The target is a putative peptidase S16 Lon domain protein from Phycicoccus, possibly a single domain of it. The site combines largely hydrophobic strands with neighbouring loops and a charged stretch of helix.

Target sequence: MPVIPLFPLGTLLVPGQALPLRLFEDRYLALHDDLMARPEDQRSVGIVLIQGGSEVGDGNAGRLAPVGTEGVLQRSEEADFHGSRVVMWELLGHRRFRLDGMPSAGPTAYLTAEVGWLADDDRAPFTHRRAAEAGLSVRDRQRILEAADPAARDALADELIRHEQWLQSQFGGRPIHQMPGGESLN

Starting nanobody: EVQLLESGGGLVQPGGSLRLSCAASGFTFDDIFMSWVRQAPGKGPEWVSGINLYSGSTYYADSVKGRFTISRDNSKNTLYLQMNSLRAEDTAVYYCARELDPNLVDSKIYRGQGTLVTVSS

Modelled complex:
Amino acid sequence: MPVIPLFPLGTLLVPGQALPLRLFEDRYLALHDDLMARPEDQRSVGIVLIQGGSEVGDGNAGRLAPVGTEGVLQRSEEADFHGSRVVMWELLGHRRFRLDGMPSAGPTAYLTAEVGWLADDDRAPFTHRRAAEAGLSVRDRQRILEAADPAARDALADELIRHEQWLQSQFGGRPIHQMPGGESLN
Amino acid sequence: EVQLLESGGGLVQPGGSLRLSCAASGFTFDDIFMSWVRQAPGKGPEWVSGINLYSGSTYYADSVKGRFTISRDNSKNTLYLQMNSLRAEDTAVYYCARELDPNLVDSKIYRGQGTLVTVSS
Repeated sequence: MPVIPLFPLGTLLVPGQALPLRLFEDRYLALHDDLMARPEDQRSVGIVLIQGGSEVGDGNAGRLAPVGTEGVLQRSEEADFHGSRVVMWELLGHRRFRLDGMPSAGPTAYLTAEVGWLADDDRAPFTHRRAAEAGLSVRDRQRILEAADPAARDALADELIRHEQWLQSQFGGRPIHQMPGGESLN
Repeated sequence: EVQLLESGGGLVQPGGSLRLSCAASGFTFDDIFMSWVRQAPGKGPEWVSGINLYSGSTYYADSVKGRFTISRDNSKNTLYLQMNSLRAEDTAVYYCARELDPNLVDSKIYRGQGTLVTVSS
């Protein structure tokens, strides 16, 4: 089973999606340095959604979705932010994976995990893009990402998109998600 | 439900000190990045300082390095900003903020109502 670095986020990455990141924490700067020591065609990281109501996990205590997407590093740029090192990444979503073991920090500052690669057909990027453009929630988009096969993926996406479109036609628009108890900043 | 409540602002002379507090609720005070952001009258928001609540790693804007110290007390769900050697240009409304995904370029920031700090002779 391959072991890959993980980058947990409060959102998901899907096949075909570009994802810009900024890295400033020591653990992720170390991950960047480790990736740059690899051949260019081996510079990837597993992007995985953090699940769990109001909780955000640590290195071993977080609740991670069972399926994520490999982000292949397309480009990186060193930057400085108020005298502190920052690295800018552009990732491209490639293949999906299932977590096959407990993520651990092991000898690295960042999480790693054993993964099993999941097959997709050529339509996966299209289905996921449709779901995002329809305004589906992160939770619903993650359900589509976790679908067992392309037929199940497409059927679930169609169902969820139709439901969302029906709600919008009945109530004049999509709900805007806001953080409870505070002021929302776009 | 996430709630952030800043306090400790006030009027202080240049060279003086203040300690800001941010009482937080509605989330686990754990592997989360929190920050202080300030907004001076007529200006846009300016990031001041940040801390990873799990690791304790701290980060500062150049304009405040050596004068401000961010800290937290996880047992009280409280974030602090100790501000020393205050200058007139530090006058602003100070907000504590929770960054949902600080590594996302378009990360959304959740902040409280703010507390006013005025540095004037």

Numbering is sequential along each chain and follows no antibody scheme. Initially, the binder's CDR3 pairs with the backbone of target Arg22, CDR1 and CDR2 meet target Phe24, Glu25 and Arg27, and the framework rests against target Phe81 and His82. All structures and outcomes here come from computation rather than measurement. Each mutant is compared with the parent sequence, the best design up to that point.

## Position 57

Does p.Ser57Tyr enhance binding of the nanobody to the target? No, it is predicted to reduce binding. Binder Ser57, in CDR2, has no lasting target contact, and with the larger tyrosine the complex cannot be modelled reliably, leaving the cause unclear.

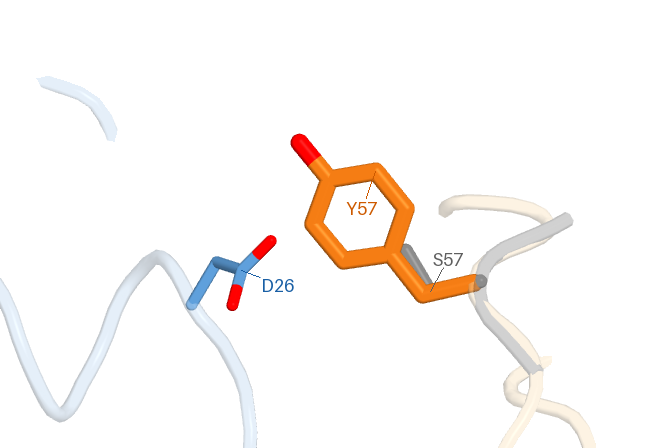
The p.Ser57Tyr replacement is shown with target Asp26, with the old side chain gray, the new one orange and target residues blue. Here and below, any dashes link polar atoms that lie close in one sampled model; some don't hold up in repeat predictions, and the text doesn't count them.

## Positions 53, 55 and 57

Does a mutant with p.Leu53Tyr, p.Ser55Asp and p.Ser57Tyr retain, exceed or fall short of the parent sequence's binding? It far exceeds it in the prediction, and all three replacements are carried forward.

None of these CDR2 positions held a steady contact before. Now the binder shifts, and its Tyr53 lies against target Ile50. Binder Asp55 forms a salt bridge with target Arg27 and touches target Ala61, while binder Tyr57 rests on target Glu25 and Arg27, hydrogen bonding to the latter's backbone. Since Tyr57 alone was unfavourable, its value probably depends on one or both accompanying replacements.

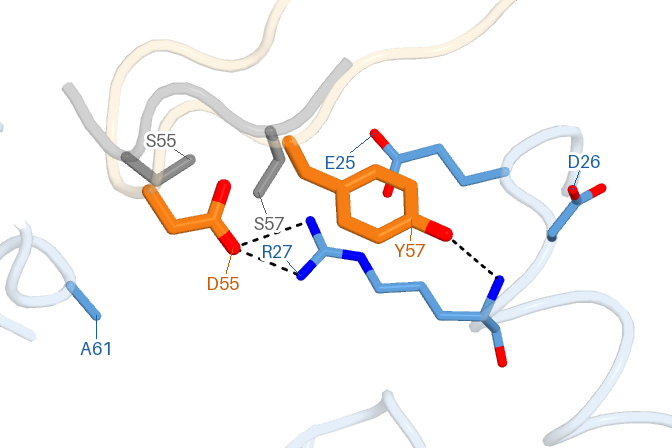
The p.Ser57Tyr and p.Ser55Asp replacements appear with target Glu25, Asp26, Arg27 and Ala61.

## Positions 52, 53 and 57

Do p.Asn52Ser, p.Tyr53Arg and p.Tyr57Ser together favour or disfavour binding? They strongly disfavour predicted binding. The short serines lose the binder's Asn52 hydrogen bond to target Glu25 and its Tyr57 contacts. Binder Arg53 leaves target Ile50 and only grazes target residues 53 to 55. The binder also moves, and no single replacement can be blamed.

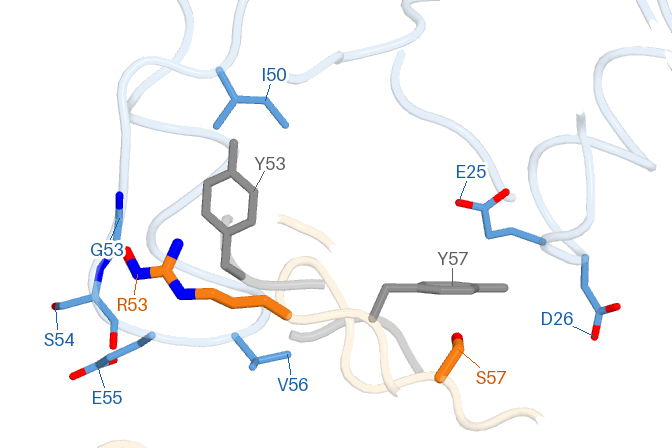
The p.Tyr53Arg and p.Tyr57Ser replacements appear with target Glu25, Ile50 and Gly53 to Val56.

## Positions 100, 103 and 105

Is binding lower or higher after p.Leu100Ile, p.Asn103Ser and p.Val105Tyr? It is predicted to be much lower. In the parent sequence's CDR3, Leu100 touches target Met179, Asn103 hydrogen bonds to target Arg22, and Val105 fits against target Pro20 and Leu21. The mutant has no dependable placement, perhaps because the altered side chains disturb this close fit along the strand.

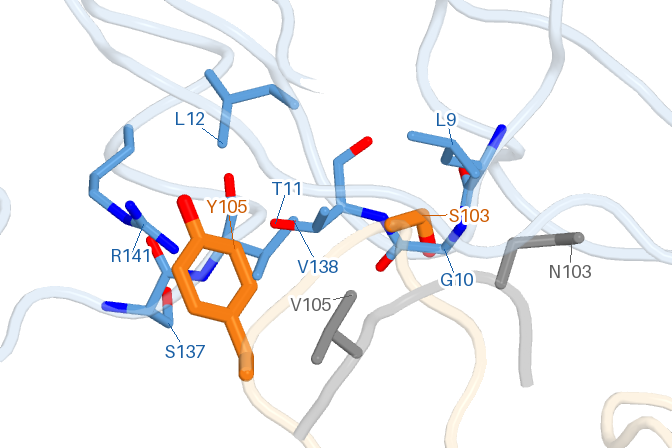
The p.Asn103Ser and p.Val105Tyr replacements are overlaid on the parent complex, with target Leu9 to Leu12.

## Position 59

Should p.Tyr59Arg be considered a gain-of-binding replacement? No, it loses predicted binding. Arginine keeps this CDR2 position's contact with target Phe24 and adds target Glu25, but binder Phe33 loses its hold on that phenylalanine. An aromatic ring may suit this spot better than a flexible, charged chain.

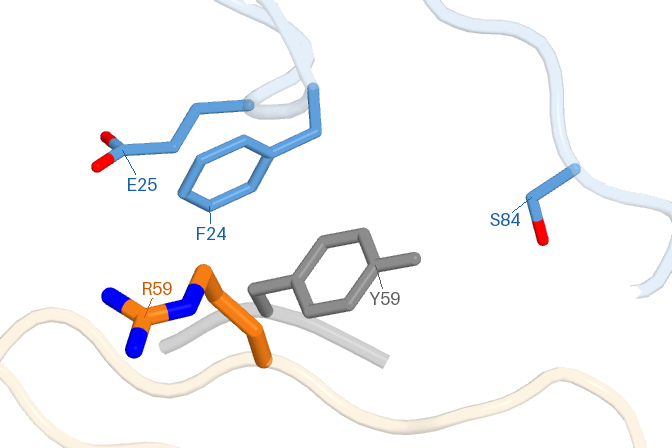
The p.Tyr59Arg replacement appears with target Phe24, Glu25 and Ser84.

## Positions 55, 57 and 100

Would you regret ordering a mutant with p.Asp55Ser, p.Tyr57Ser and p.Leu100Asn? Probably, as computed binding gets much worse. It removes both CDR2 side chains that hold target Arg27 and makes the CDR3 partner of target Met179 polar. Any of these could matter, but the modelled complex is too uncertain to say which.

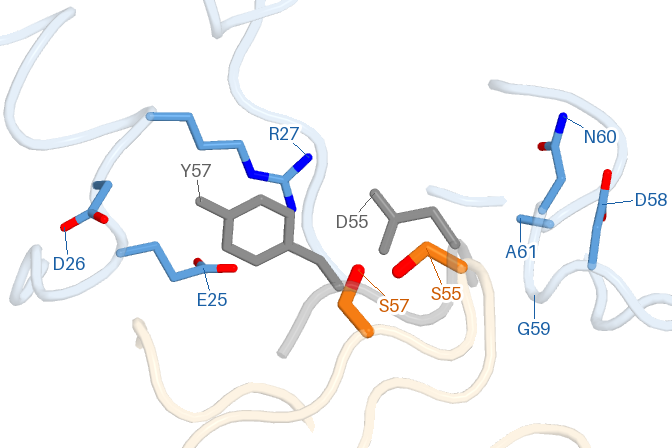
The p.Tyr57Ser and p.Asp55Ser replacements appear with target Glu25 to Arg27 and Asp58 to Ala61.

## Glycine at 57

Does p.Tyr57Gly enhance binding? No, it is expected to reduce binding greatly. Without the ring, this position loses target Glu25 and Arg27, and the binder shifts, giving up framework contacts with target Phe24 and His82. This lone replacement suggests that Tyr57 supports the arrangement, although glycine's flexibility may add to the loss.

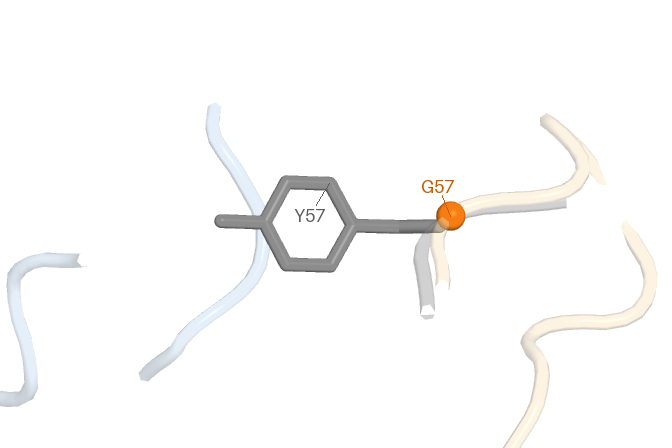
The p.Tyr57Gly replacement is shown with no target residue near enough to draw.

## Position 33

Does p.Phe33Tyr retain, exceed or fall short of the parent sequence's binding? It is predicted to exceed it, and Tyr33 joins the parent sequence.

Either ring at this CDR1 position lies against target Phe24, so the aromatic contact survives the added hydroxyl. Elsewhere, binder Trp47 gains contact with target Phe81, while binder Val105 loses a backbone hydrogen bond to target Arg22. The hydroxyl has no evident target partner, so the contacts do not fully explain the gain.

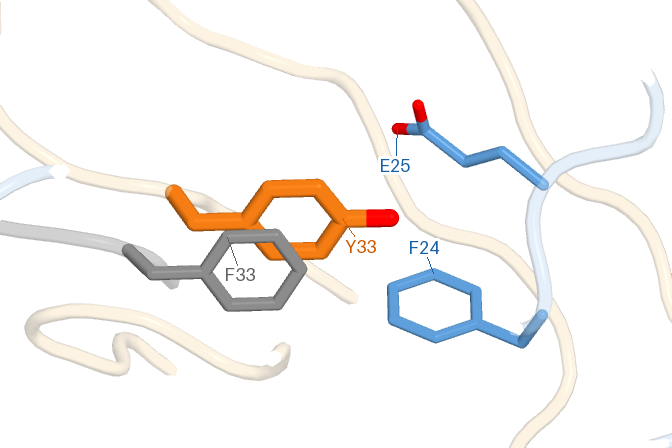
The p.Phe33Tyr replacement appears with target Phe24 and Glu25.

## Positions 31, 53 and 59

Do p.Asp31Leu, p.Tyr53Trp and p.Tyr59Val favour or disfavour binding? They disfavour it in the model. Binder position 31, in CDR1, remains peripheral. Binder Trp53 keeps target Ile50 and adds target Gly52, while binder Val59 touches target Phe24 and Glu25. However, the binder shifts and its Trp47 leaves target Phe24 and Phe81, which may outweigh the additions.

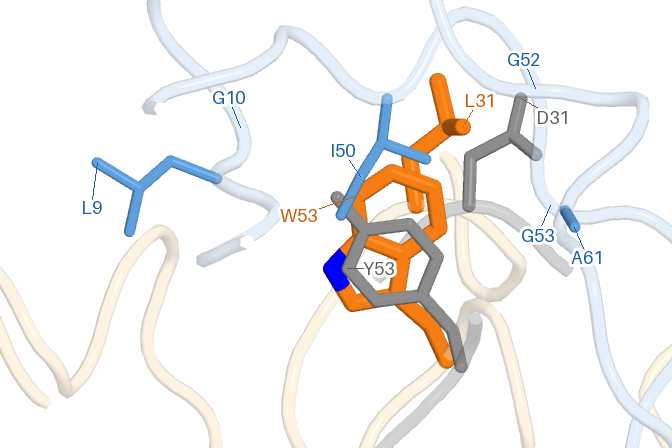
The p.Tyr53Trp and p.Asp31Leu replacements appear with target Ile50, Gly52 and Gly53.

## Leucine at 59

Is binding lower or higher after p.Tyr59Leu? Predicted binding is far lower. Leucine reaches target Phe24 and Glu25, but the binder moves and its Tyr33 and Trp47 both lose that phenylalanine. With arginine also unfavourable, the tyrosine ring seems to help organize this aromatic cluster in a way that hydrophobicity alone cannot.

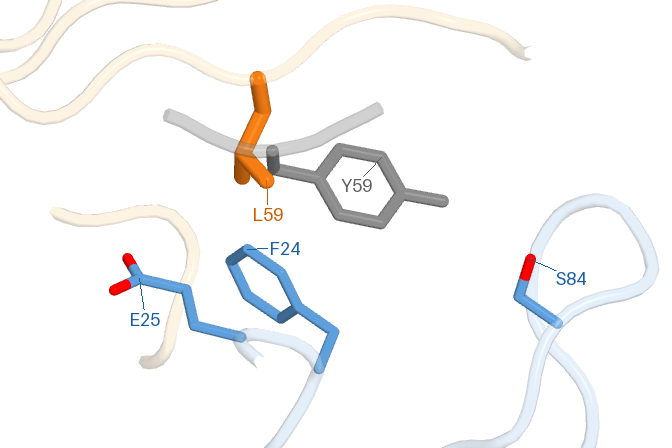
The p.Tyr59Leu replacement appears with target Phe24, Glu25 and Ser84.

## Positions 30, 54 and 57

Do p.Asp30Ser, p.Tyr54Phe and p.Tyr57Ser make a gain-of-binding mutant? No, it loses modelled binding. Binder Ser30, in CDR1, merely brushes the target. Binder Phe54 keeps the tyrosine's hydrophobic partners, target Pro8, Ile50, Leu64 and Leu111, and adds a backbone hydrogen bond with target Gly62. Binder Ser57 hydrogen bonds to target Arg27 but lacks the ring's packing, a plausible cost alongside lost contacts with target Phe24.

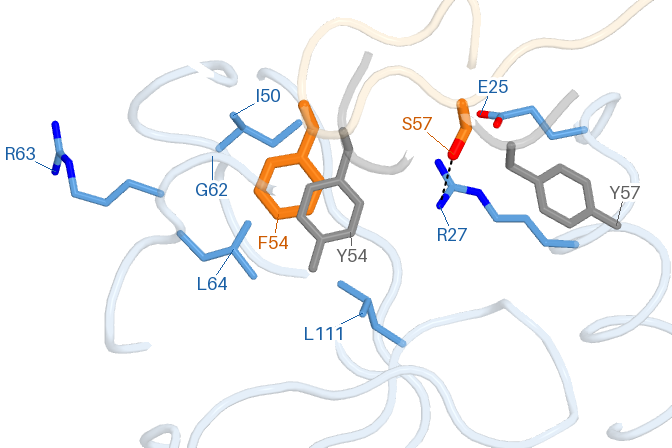
The p.Tyr54Phe and p.Tyr57Ser replacements appear with target Arg27, Ile50, Gly62, Leu64 and Leu111.

## Positions 57, 103 and 104

Would you regret ordering p.Tyr57Leu with p.Asn103Gln and p.Leu104Phe? Probably, since predicted binding falls sharply. In the parent sequence, Asn103 and Leu104 touch target Phe7 and Thr11 respectively, and both hydrogen bond to target Arg22. Larger residues might crowd this strand just as CDR2 loses a ring, but no trustworthy structure emerges to confirm it.

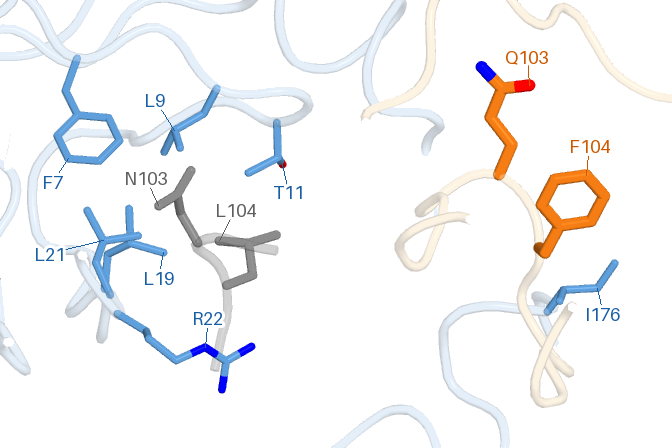
The p.Asn103Gln and p.Leu104Phe replacements are overlaid on the parent complex, with target Phe7, Thr11 and Arg22.

## Returning to 52, 53 and 57

Do p.Asn52Asp, p.Tyr53Gly and p.Tyr57Ser enhance binding? No, they greatly reduce computed binding. Binder Asp52 gains a salt bridge with target Arg27, but puts a negative charge beside target Glu25, where asparagine made a hydrogen bond. Binder Gly53 loses target Ile50, and binder Ser57 only skims target Asp26. Repulsion and lost packing may both contribute.

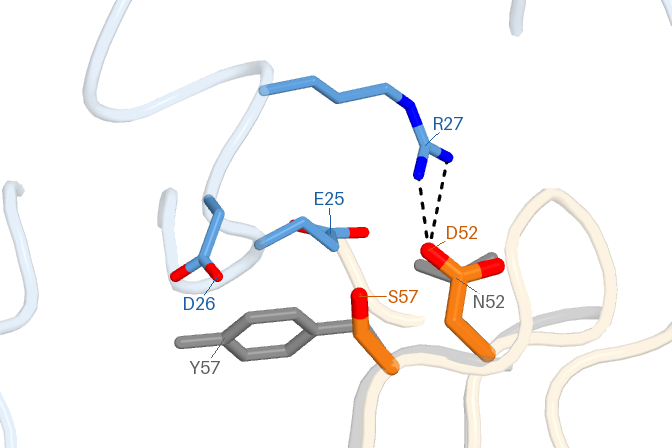
The p.Tyr57Ser and p.Asn52Asp replacements appear with target Glu25, Asp26 and Arg27.

## Positions 33, 52 and 54

With p.Tyr33Trp, p.Asn52Glu and p.Tyr54Leu, does binding match, exceed or fall short of the parent sequence's? It is predicted to fall far short. The mutant enlarges the ring by target Phe24, makes the partner of target Glu25 acidic, and removes the ring from the patch around target Leu64. Its placement is uncertain, so these remain only possible causes.

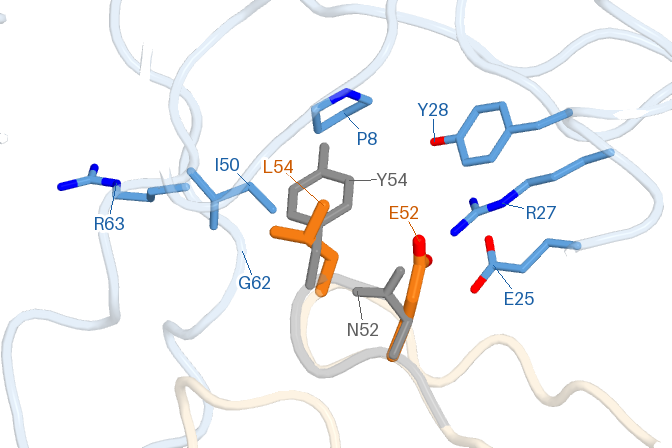
The p.Tyr54Leu and p.Asn52Glu replacements are overlaid on the parent complex, with target Pro8, Glu25, Arg27 and Ile50.

## Positions 30, 55 and 57

Do p.Asp30Ser, p.Asp55Ser and p.Tyr57Ser favour or disfavour binding? They heavily disfavour it in the prediction. Binder position 30 has no stable contact either way, while the other serines give up the salt bridge and ring packing at target Arg27. The binder shifts, consistent with that pair acting as an anchor.

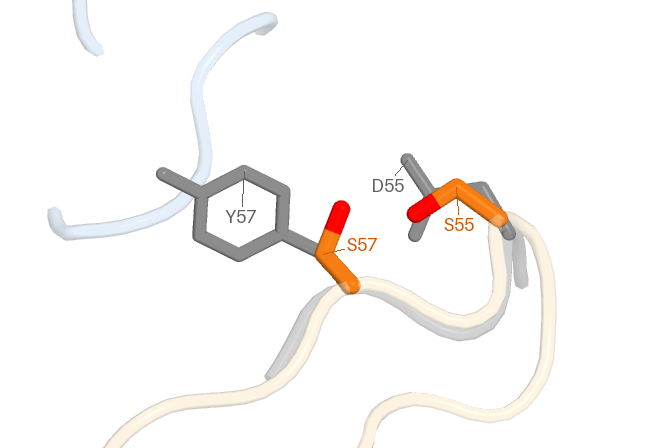
The p.Tyr57Ser and p.Asp55Ser replacements are shown with no target residue near enough to draw.

## Position 108

Is binding lower or higher after p.Lys108Ser? It is computed to be much lower. This CDR3 lysine only grazes target Gly181 and Gly182, and serine makes no lasting contact. So small a change in contacts does not explain so large a loss.

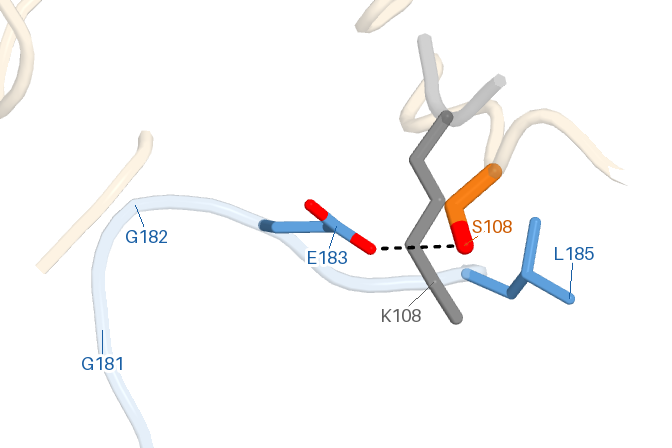
The p.Lys108Ser replacement appears with target Gly181, Gly182, Glu183 and Leu185.

## Positions 53, 55 and 105

Should p.Tyr53Val, p.Asp55Val and p.Val105Glu count as a gain-of-binding combination? No, predicted binding drops steeply. No reliable complex is found. Possible reasons are a smaller partner for target Ile50, no charge to pair with target Arg27, and an acid where valine met the nonpolar target Pro20 and Leu21.

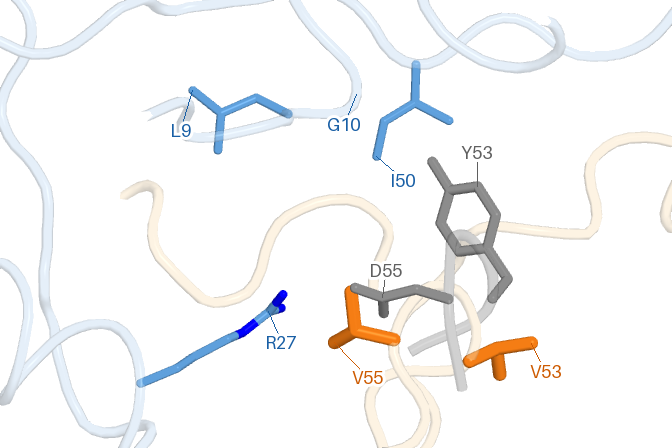
The p.Asp55Val and p.Tyr53Val replacements appear with target Leu9, Gly10, Arg27 and Ile50.

## Positions 31, 54 and 57

Would you regret ordering p.Asp31Tyr with p.Tyr54Phe and p.Tyr57Arg? Probably, as binding is expected to be far worse. Binder Asp31 only brushed target Gly52 and Gly53, and binder Phe54 kept its hydrophobic contacts in an earlier mutant. Repulsion between binder Arg57 and target Arg27 is plausible, but the mutant cannot be positioned well enough to tell.

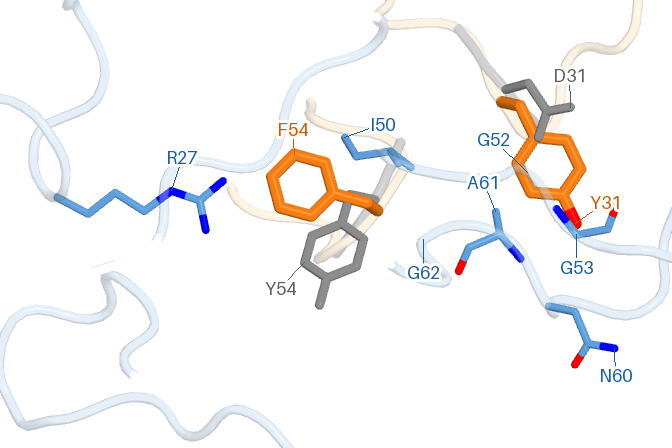
The p.Tyr54Phe and p.Asp31Tyr replacements are overlaid on the parent complex, with target Arg27, Ile50, Gly52 and Gly53.

## What the predictions favour

The best design carries p.Phe33Tyr, p.Leu53Tyr, p.Ser55Asp and p.Ser57Tyr. Its interface is confidently modelled, and its predicted binding is far better than that of the starting nanobody.

Final sequence: EVQLLESGGGLVQPGGSLRLSCAASGFTFDDIYMSWVRQAPGKGPEWVSGINYYDGYTYYADSVKGRFTISRDNSKNTLYLQMNSLRAEDTAVYYCARELDPNLVDSKIYRGQGTLVTVSS

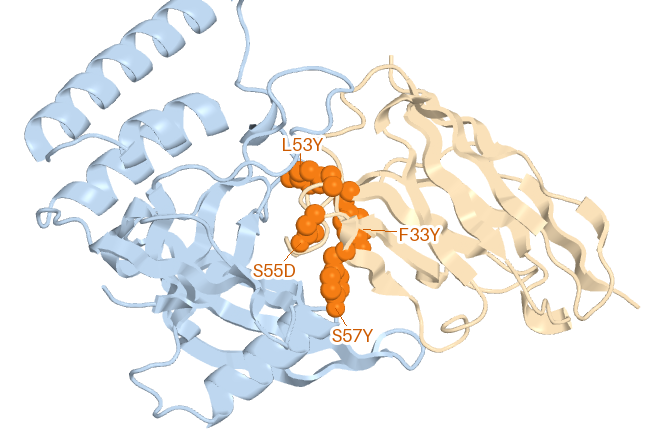
The whole complex shows the target in pale blue and the binder in pale orange, with side chains that differ from the start as orange spheres.

The predictions favour a CDR2 that combines rings with matched polar groups: neutral Asn52 for target Glu25, Tyr53 for target Ile50, an aromatic residue at 54 for the patch around target Leu64, and acidic Asp55 together with Tyr57 for target Arg27. They also favour surrounding target Phe24 with binder Tyr33, Trp47 and Tyr59. In CDR3, they favour keeping Pro102, Asn103 and Leu104 hydrogen bonded to target Arg22, compact Val105 against target Pro20 and Leu21, and Lys108 despite its unexplained role.

By the same predictions, it is best to avoid removing the rings at binder positions 57 and 59 once this interface is in place. Placing like charges beside target Glu25 or Arg27 and adding bulk or charge along the CDR3 contact also look unfavourable, though that evidence comes only from combined replacements.